Engineer: The surface to be covered lies on an ArsC family transcriptional regulator, where a helix ends, turns through a short loop and runs into a strand beside the N terminus. The binder is a nanobody of 120 residues.

Target sequence: MLTIYVIHNCDTCRKAIKALDASGHPYQVHDLRKDGVSAALLEHILERVPVMTLLNKRSTTWRNLSDADKSGVDTDDLDSNKVRSLLMANPTLIKRPLLDTGDEIRVGYRDGDYDNL

Starting binder: QWQLVESGGGLVQAGGSLRLSCTASGFTFSTYYMAWYRQTAGNEREWVAFIRPDGKIIYAKSVKGRFTISRDNAKNTVYLQMNSLKPEDTAVYYCATGKTSRIDPGSLHWGQGTPVTVSS

In silico complex, binder last:
Amino acid sequence: MLTIYVIHNCDTCRKAIKALDASGHPYQVHDLRKDGVSAALLEHILERVPVMTLLNKRSTTWRNLSDADKSGVDTDDLDSNKVRSLLMANPTLIKRPLLDTGDEIRVGYRDGDYDNL
Amino acid sequence: QWQLVESGGGLVQAGGSLRLSCTASGFTFSTYYMAWYRQTAGNEREWVAFIRPDGKIIYAKSVKGRFTISRDNAKNTVYLQMNSLKPEDTAVYYCATGKTSRIDPGSLHWGQGTPVTVSS
């Protein structure tokens, strides 16, 4: 079972969905903003994806965070409760798309990435 | 009038077989993806099997090797052959359709369901 995590108005996400449609594999869509990011979902993702890989530091949301808000999120001394709270409140901090294949979670999308599904 | 009608459900003993049918009308059946789902009381609908317009098939892990999906485009009908039935297969079985391989419930058109009971 494939699940793709997206945010609305994401060009890379649209390309990834087009590739899933072309693959013909059954898949589900979860919009991180519209459908939300539960604590259970975030724990599932963080168990499989390092936080430094998951964080979208190119987002305006990240750039607008204070130094106090960033502390304990992007260092080796992670505060797991703070990380969860921050990502749940700010879904745009999560890199997208994410493809959960059941075996792994793939982060991002480039042309051809889904050819081996 | 857009419509999906399931049939073939009923009571069967464990180890037995049933064949479900879903007859479609009101759309161009041959270009649509067809799927079977099932739902037990108190749970969300579970995807079971998926068949593409070109006949390519994908099964859920829990039914692979026991269930067979097929389609007959001339009859606008999709089938689910269920063999080696277990009490855990007891559910209401739903036929569903969509234009793409997307299978989340909100993206699909649904039949009304046919109940299947597998007794031990």

How should I read the results for each mutation?

Analyst: The structures, and whether binding goes up or down, are computed predictions that no measurement has confirmed. Each step mutates the current lead, initially the starting binder, and is compared with it. Numbering is sequential along each chain and follows no antibody scheme.

Engineer: Does R52Y, in the binder's CDR2, sacrifice binding strength?

Analyst: Yes, predicted strength is sacrificed. A flexible, positively charged side chain gives way to a neutral aromatic ring. Neither this variant nor the starting binder can be placed reliably on the target, so no particular contact explains the loss.

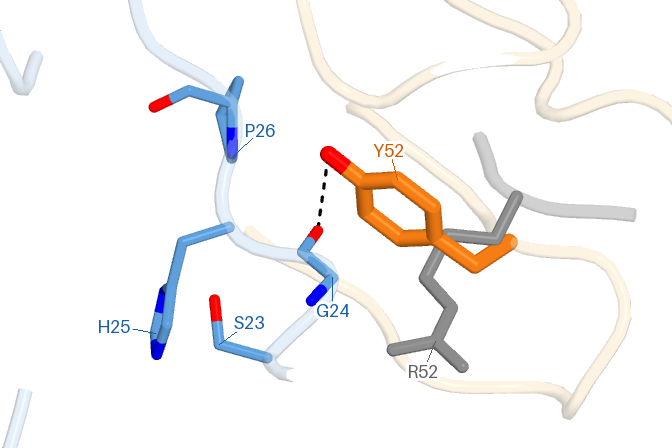
Binder mutation R52Y, with the old side chain in gray, the new one in orange, and target Ser23, Gly24, His25 and Pro26 in blue. Each close-up shows one of several predicted models, with close polar atoms joined by dashes; the description keeps to bonds found in a majority of the models.

Engineer: Does F50E, also in CDR2, give better affinity than the current lead has?

Analyst: No, predicted affinity is poorer. The binding geometry is uncertain before and after. In general, exchanging phenylalanine for glutamate removes a hydrophobic face and adds a charge that is costly to bury, which may matter here.

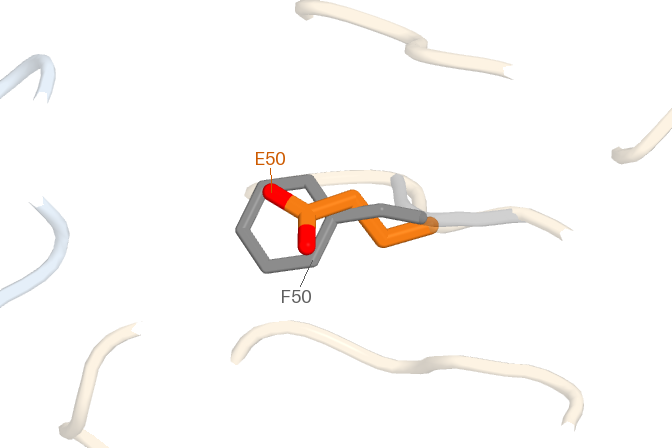
Binder mutation F50E, with the old binder laid onto the new pose and no target residue close enough to draw.

Engineer: Does R102V, in CDR3, weaken or strengthen the grip on the target?

Analyst: It weakens the modelled grip. Valine is short and branched, with neither the reach nor the charge of arginine. Without a dependable pose, I cannot say which difference counts.

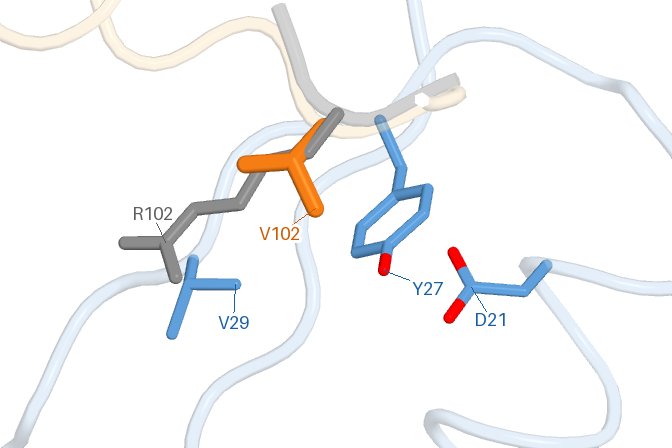
Binder mutation R102V, shown with target Asp21, Tyr27 and Val29.

Engineer: Should I prioritize T100N, in the same loop, when choosing binders to make?

Analyst: No, deprioritize it; predicted binding falls. Asparagine is still polar but lacks threonine's methyl group and its branch next to the backbone. Shape could therefore matter, though the contacts are unresolved.

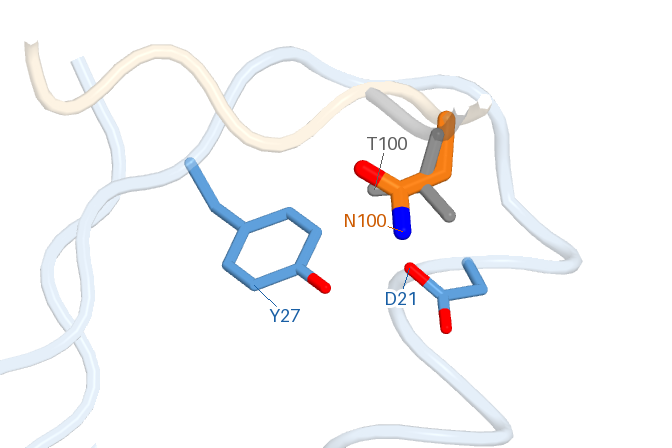
Binder mutation T100N, shown with target Asp21 and Tyr27.

Engineer: Does P53T, in CDR2, cost binding strength?

Analyst: Yes, it is predicted to. Proline restricts the backbone, so threonine may loosen this binder loop. That is an inference from chemistry, with no trustworthy interface to check it against.

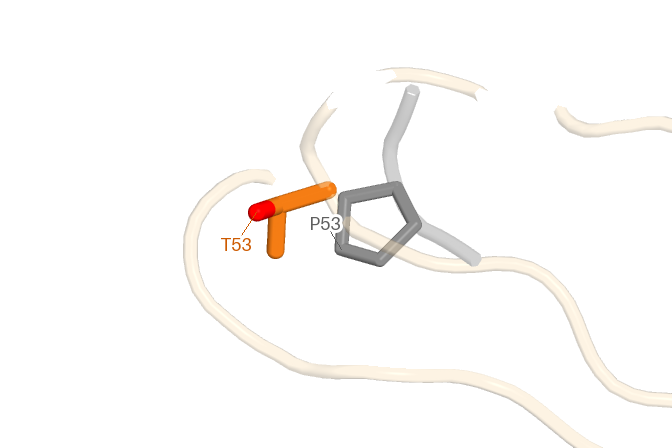
Binder mutation P53T, with no target residue near enough to draw.

Engineer: Does R102F improve on the affinity of the current lead?

Analyst: No, computed affinity is poorer. Phenylalanine offers more bulk than valine at this CDR3 position, yet it too falls short of arginine. Where its ring would sit on the target is unclear.

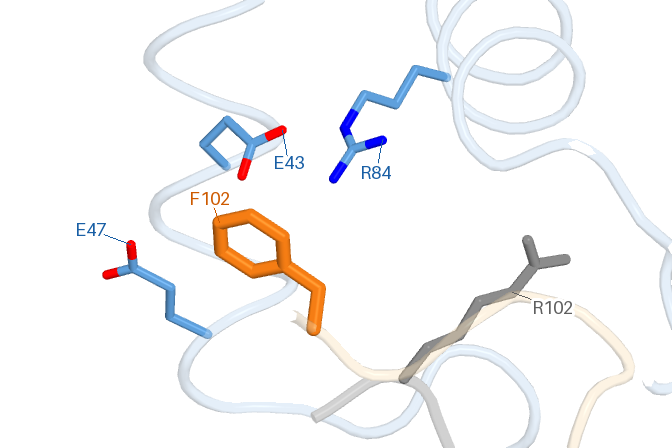
Binder mutation R102F, with the old binder laid onto the new pose and target Glu43, Glu47 and Arg84 drawn.

Engineer: Does reversing that charge with R102E loosen or tighten the grip?

Analyst: It loosens the predicted grip. Glutamate keeps a flexible, charged side chain but is shorter and negative. Either length or sign could be responsible, and the placement is too doubtful to point to a lost salt bridge.

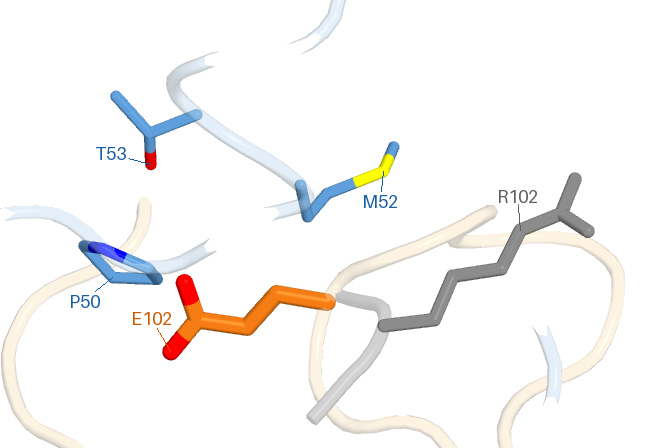
Binder mutation R102E, with the old binder laid onto the new pose and target Pro50, Met52 and Thr53 drawn.

Engineer: Should Y33F, in CDR1, be a priority?

Analyst: No, binding is expected to fall. The ring stays and only the hydroxyl goes, which suggests that this polar group is useful on binder Tyr33. The uncertain pose identifies no partner for it.

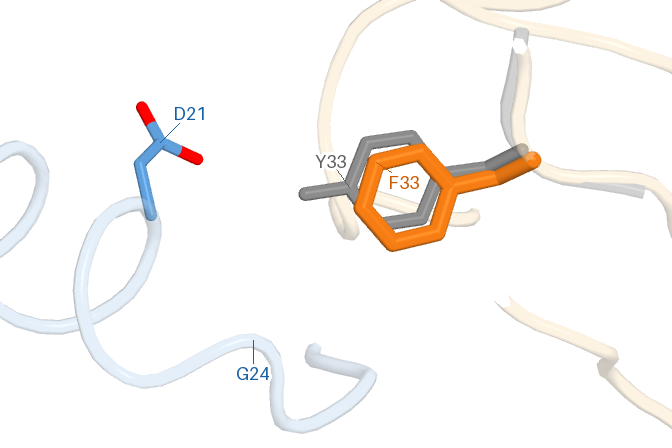
Binder mutation Y33F, shown with target Asp21 and Gly24.

Engineer: Does R52M give up any binding strength?

Analyst: Yes, predicted strength drops. Methionine keeps much of arginine's length and flexibility without its charged, hydrogen-bonding tip. Tyrosine also lacks that tip, so it may be what this CDR2 position needs, although no reliable contacts show it.

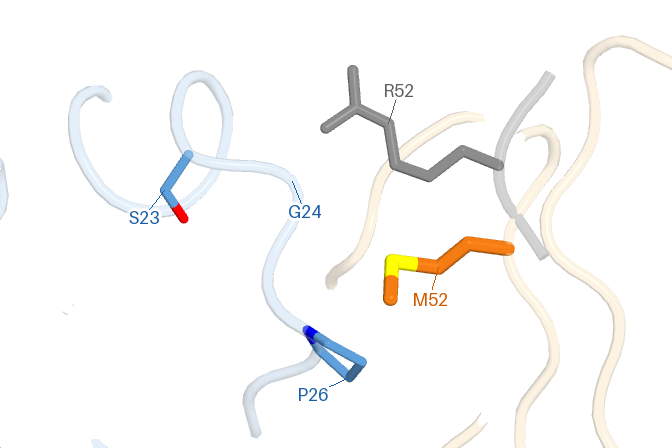
Binder mutation R52M, shown with target Ser23, Gly24 and Pro26.

Engineer: Does S101R, in CDR3, give better affinity than the current lead?

Analyst: No, modelled affinity is poorer. A small serine becomes a long, positive residue right beside binder Arg102. Crowding or charge repulsion is conceivable, but the complex is too poorly defined to tell.

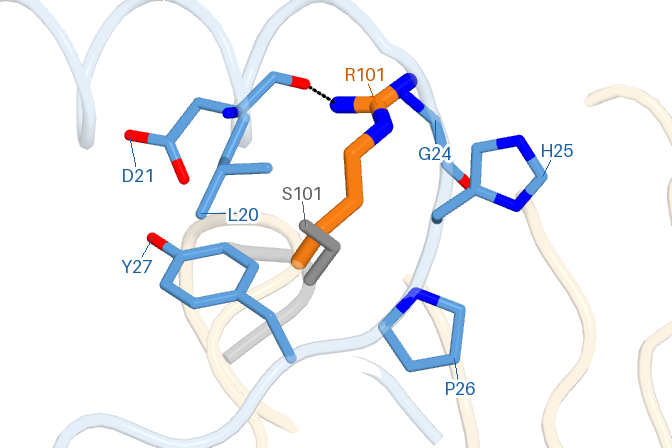
Binder mutation S101R, shown with target Leu20, Asp21 and Gly24 through Tyr27.

Engineer: Does S101Q weaken or strengthen the grip?

Analyst: Neither; the predicted grip is essentially unchanged. A longer, neutral side chain seems tolerated, so size alone is unlikely to explain the arginine result. The pose remains unsettled, and the starting binder is still the current lead.

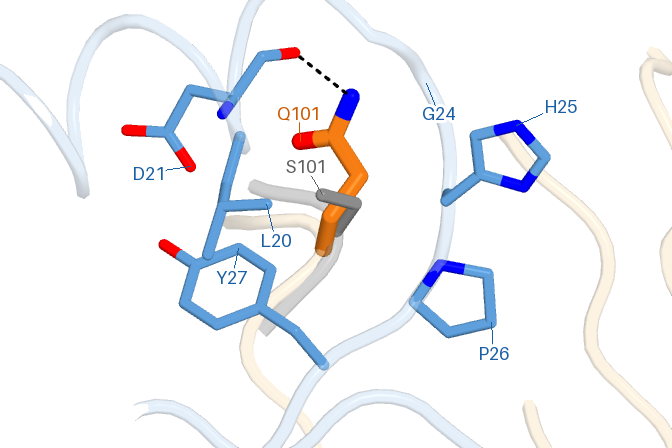
Binder mutation S101Q, shown with target Leu20, Asp21 and Gly24 through Tyr27.

Engineer: Should I put R102Y high among the binders to make?

Analyst: No, move it down; computed binding falls. Tyrosine combines a ring with a hydrogen-bonding group, but apparently that cannot stand in for arginine either. There are no dependable contacts to say why.

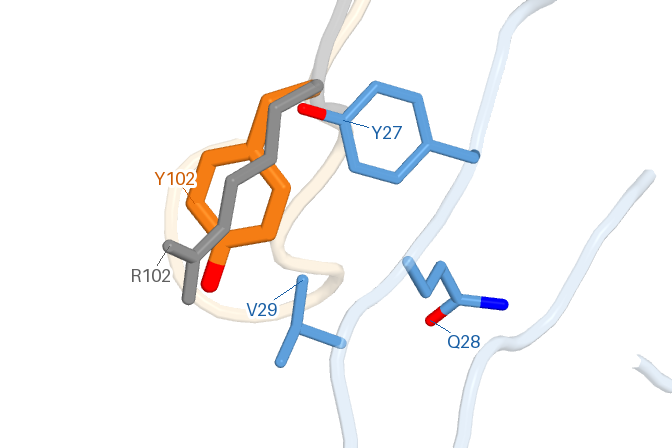
Binder mutation R102Y, shown with target Tyr27, Gln28 and Val29.

Engineer: Does T100Y sacrifice binding strength?

Analyst: Yes, according to the prediction. The binder keeps a hydroxyl but carries it at the far end of a large ring. This CDR3 position may prefer threonine's compact shape, though the fit against the target is unresolved.

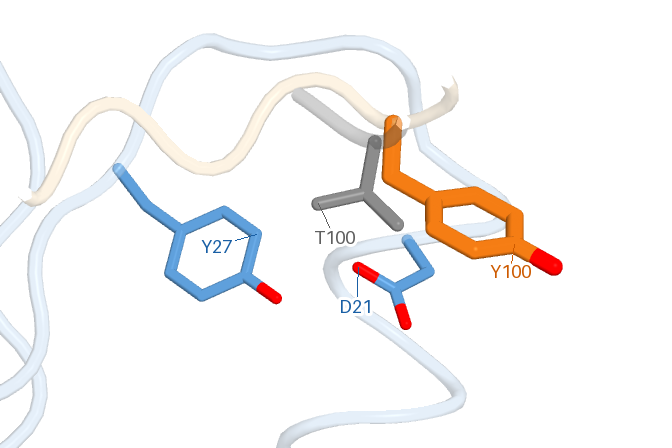
Binder mutation T100Y, shown with target Asp21 and Tyr27.

Engineer: Does T100E offer better affinity than the current lead?

Analyst: No, expected affinity is poorer. Glutamate adds negative charge and, like asparagine and tyrosine, gives up the branch beside the backbone. That shared loss is a possible cause, but no reliable pose supports it.

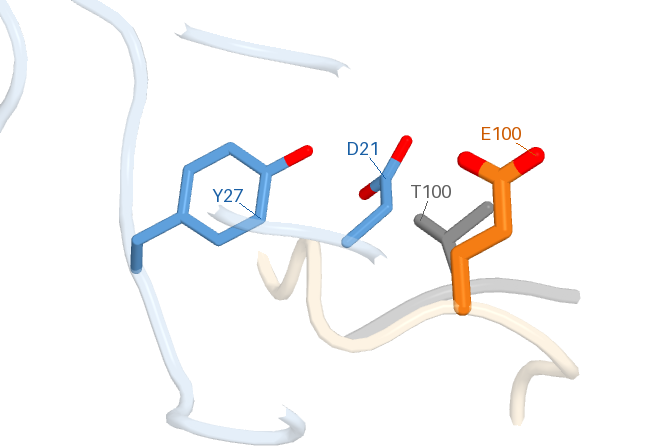
Binder mutation T100E, shown with target Asp21 and Tyr27.

Engineer: Is the grip weaker or stronger with S101T?

Analyst: It is predicted to be weaker. Threonine keeps serine's hydroxyl and adds a methyl group, which may shift the backbone shapes that CDR3 prefers. The contacts are again uncertain, and the starting binder remains the current lead.

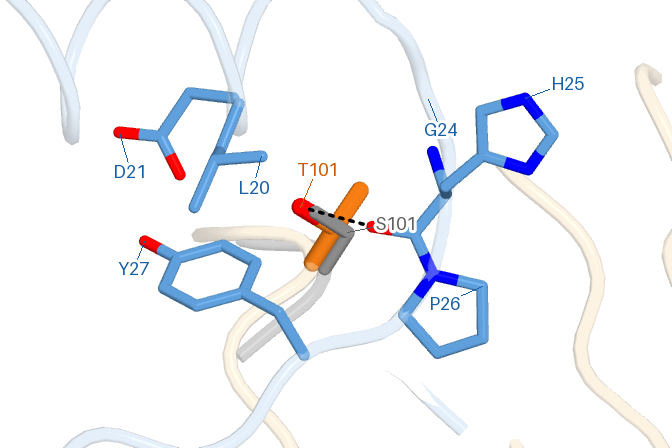
Binder mutation S101T, shown with target Leu20, Asp21 and Gly24 through Tyr27.

Engineer: Should I prioritize S101P?

Analyst: Yes, prioritize it; predicted binding rises by a large margin, and this variant becomes the current lead. With serine the binder has no reliable placement, whereas with proline it settles on a defined site. Binder Pro101 rests against target Asp21 in the helix, Gly24 and His25 in the loop, and Tyr27 in the strand. Its backbone also hydrogen-bonds to the backbone of target Tyr27, which proline can do through its carbonyl despite having no amide hydrogen.

A plausible reading is that the ring holds CDR3 in a shape suited to this turn of the target, while supplying a compact nonpolar surface. Target Gly24 has no side chain, which should allow a close approach.

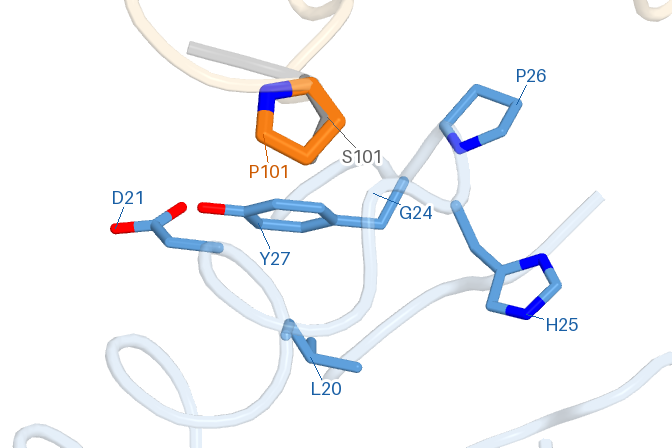
Binder mutation S101P, shown with target Leu20, Asp21 and Gly24 through Tyr27.

Engineer: With Pro101 carried forward, does F50S in CDR2 cost binding strength?

Analyst: Yes, modelled strength is lost. Binder Phe50 lies against target Pro26, while the much smaller serine only grazes target Gly24 and Pro26. Binder Trp47, in the framework, also shifts from target Met1 to Pro26. Aromatic faces pair well with proline rings, so the likely cost is the loss of that cover, which the tryptophan does not appear to make up. The current lead keeps Phe50.

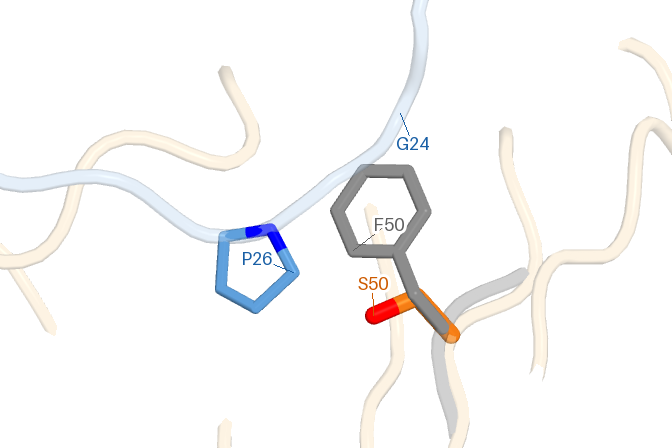
Binder mutation F50S, with the old binder laid onto the new pose and target Gly24 and Pro26 drawn.

Engineer: Does I58Y, in CDR2, give better affinity than the current lead has?

Analyst: Yes, predicted affinity is better. Binder Ile58 touches only target Pro26. Tyrosine keeps that contact and also reaches target His25, both leaning against it and forming a hydrogen bond to it. A ring with a polar tip seems well matched to a nonpolar proline beside a histidine, although this step cannot separate the ring's contribution from the hydrogen bond's. The current lead now carries both S101P and I58Y.

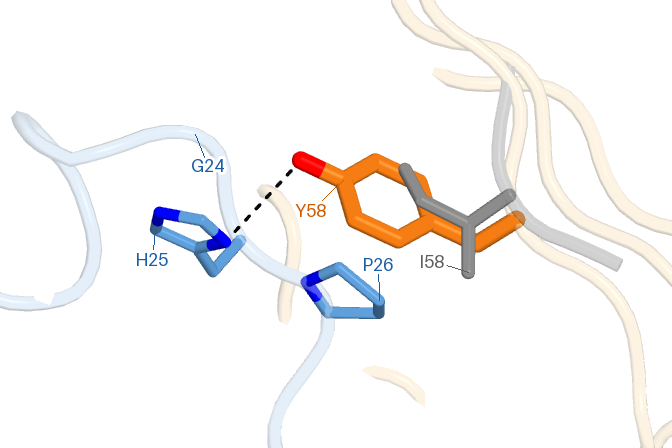
Binder mutation I58Y, shown with target Gly24, His25 and Pro26.

Engineer: Does P101L weaken or strengthen the grip of that design?

Analyst: It weakens the predicted grip greatly, so Pro101 stays. Leucine meets the same target residues, Asp21, Gly24, His25 and Tyr27, and keeps the backbone hydrogen bond to Tyr27, so its own contacts do not explain the drop.

The differences lie around it. Binder Tyr33 and Arg52 no longer sit snugly against target Gly24, and binder Thr100 loses its packing with target Asp21. Binder Arg52 and Tyr58 gain hydrogen bonds to the backbone of target Gly24, evidently without compensating. I infer that proline's compact, constrained ring helps neighbouring residues seat themselves in a way that a larger, freer hydrophobic side chain does not.

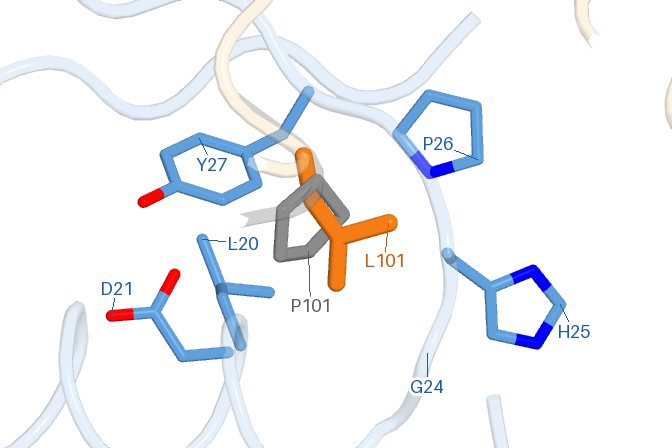
Binder mutation P101L, shown with target Leu20, Asp21 and Gly24 through Tyr27.

Engineer: Which design ranks highest overall?

Analyst: The one carrying I58Y and S101P. It is predicted to bind far better than the starting binder, and its interface is modelled with moderate confidence.

Final binder: QWQLVESGGGLVQAGGSLRLSCTASGFTFSTYYMAWYRQTAGNEREWVAFIRPDGKIYYAKSVKGRFTISRDNAKNTVYLQMNSLKPEDTAVYYCATGKTPRIDPGSLHWGQGTPVTVSS

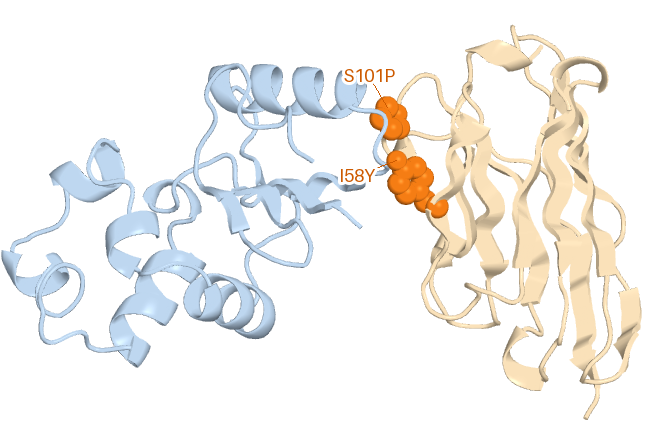
The whole final complex, with the target in pale blue, the binder in pale orange, and the side chains changed by I58Y and S101P as orange spheres.

Engineer: What does this target want from a binder?

Analyst: The predictions favor close packing around the target's loop from Gly24 to Pro26, together with hydrogen bonds to the backbone of the strand that follows. In CDR3, they favor proline at binder position 101, where the target's helix, loop and strand meet. Beside it, binder Thr100 rests on target Asp21, and binder Arg102 lies against target Tyr27 and Val29. Binder Ile103 contacts target Met1 and Pro26 through Gln28, pairing backbones with Tyr27, while binder Asp104 meets target Gln28 and Val29 and hydrogen-bonds to the latter's backbone. No step varies Ile103 or Asp104, so their ideal side chains are unknown.

Over the target's loop, the predictions favor aromatic residues: binder Phe50 on target Pro26, and binder Tyr58 across target His25 and Pro26. Binder Tyr33 and Arg52 cover target Gly24, and binder Trp47 covers target Met1.

They disfavor a small polar or acidic residue in place of binder Phe50, and leucine, arginine or threonine at position 101. They also favor leaving binder Tyr33, Arg52, Pro53, Thr100 and Arg102 alone, since every replacement tried ranks lower, although those comparisons come from designs whose placement on the target is uncertain.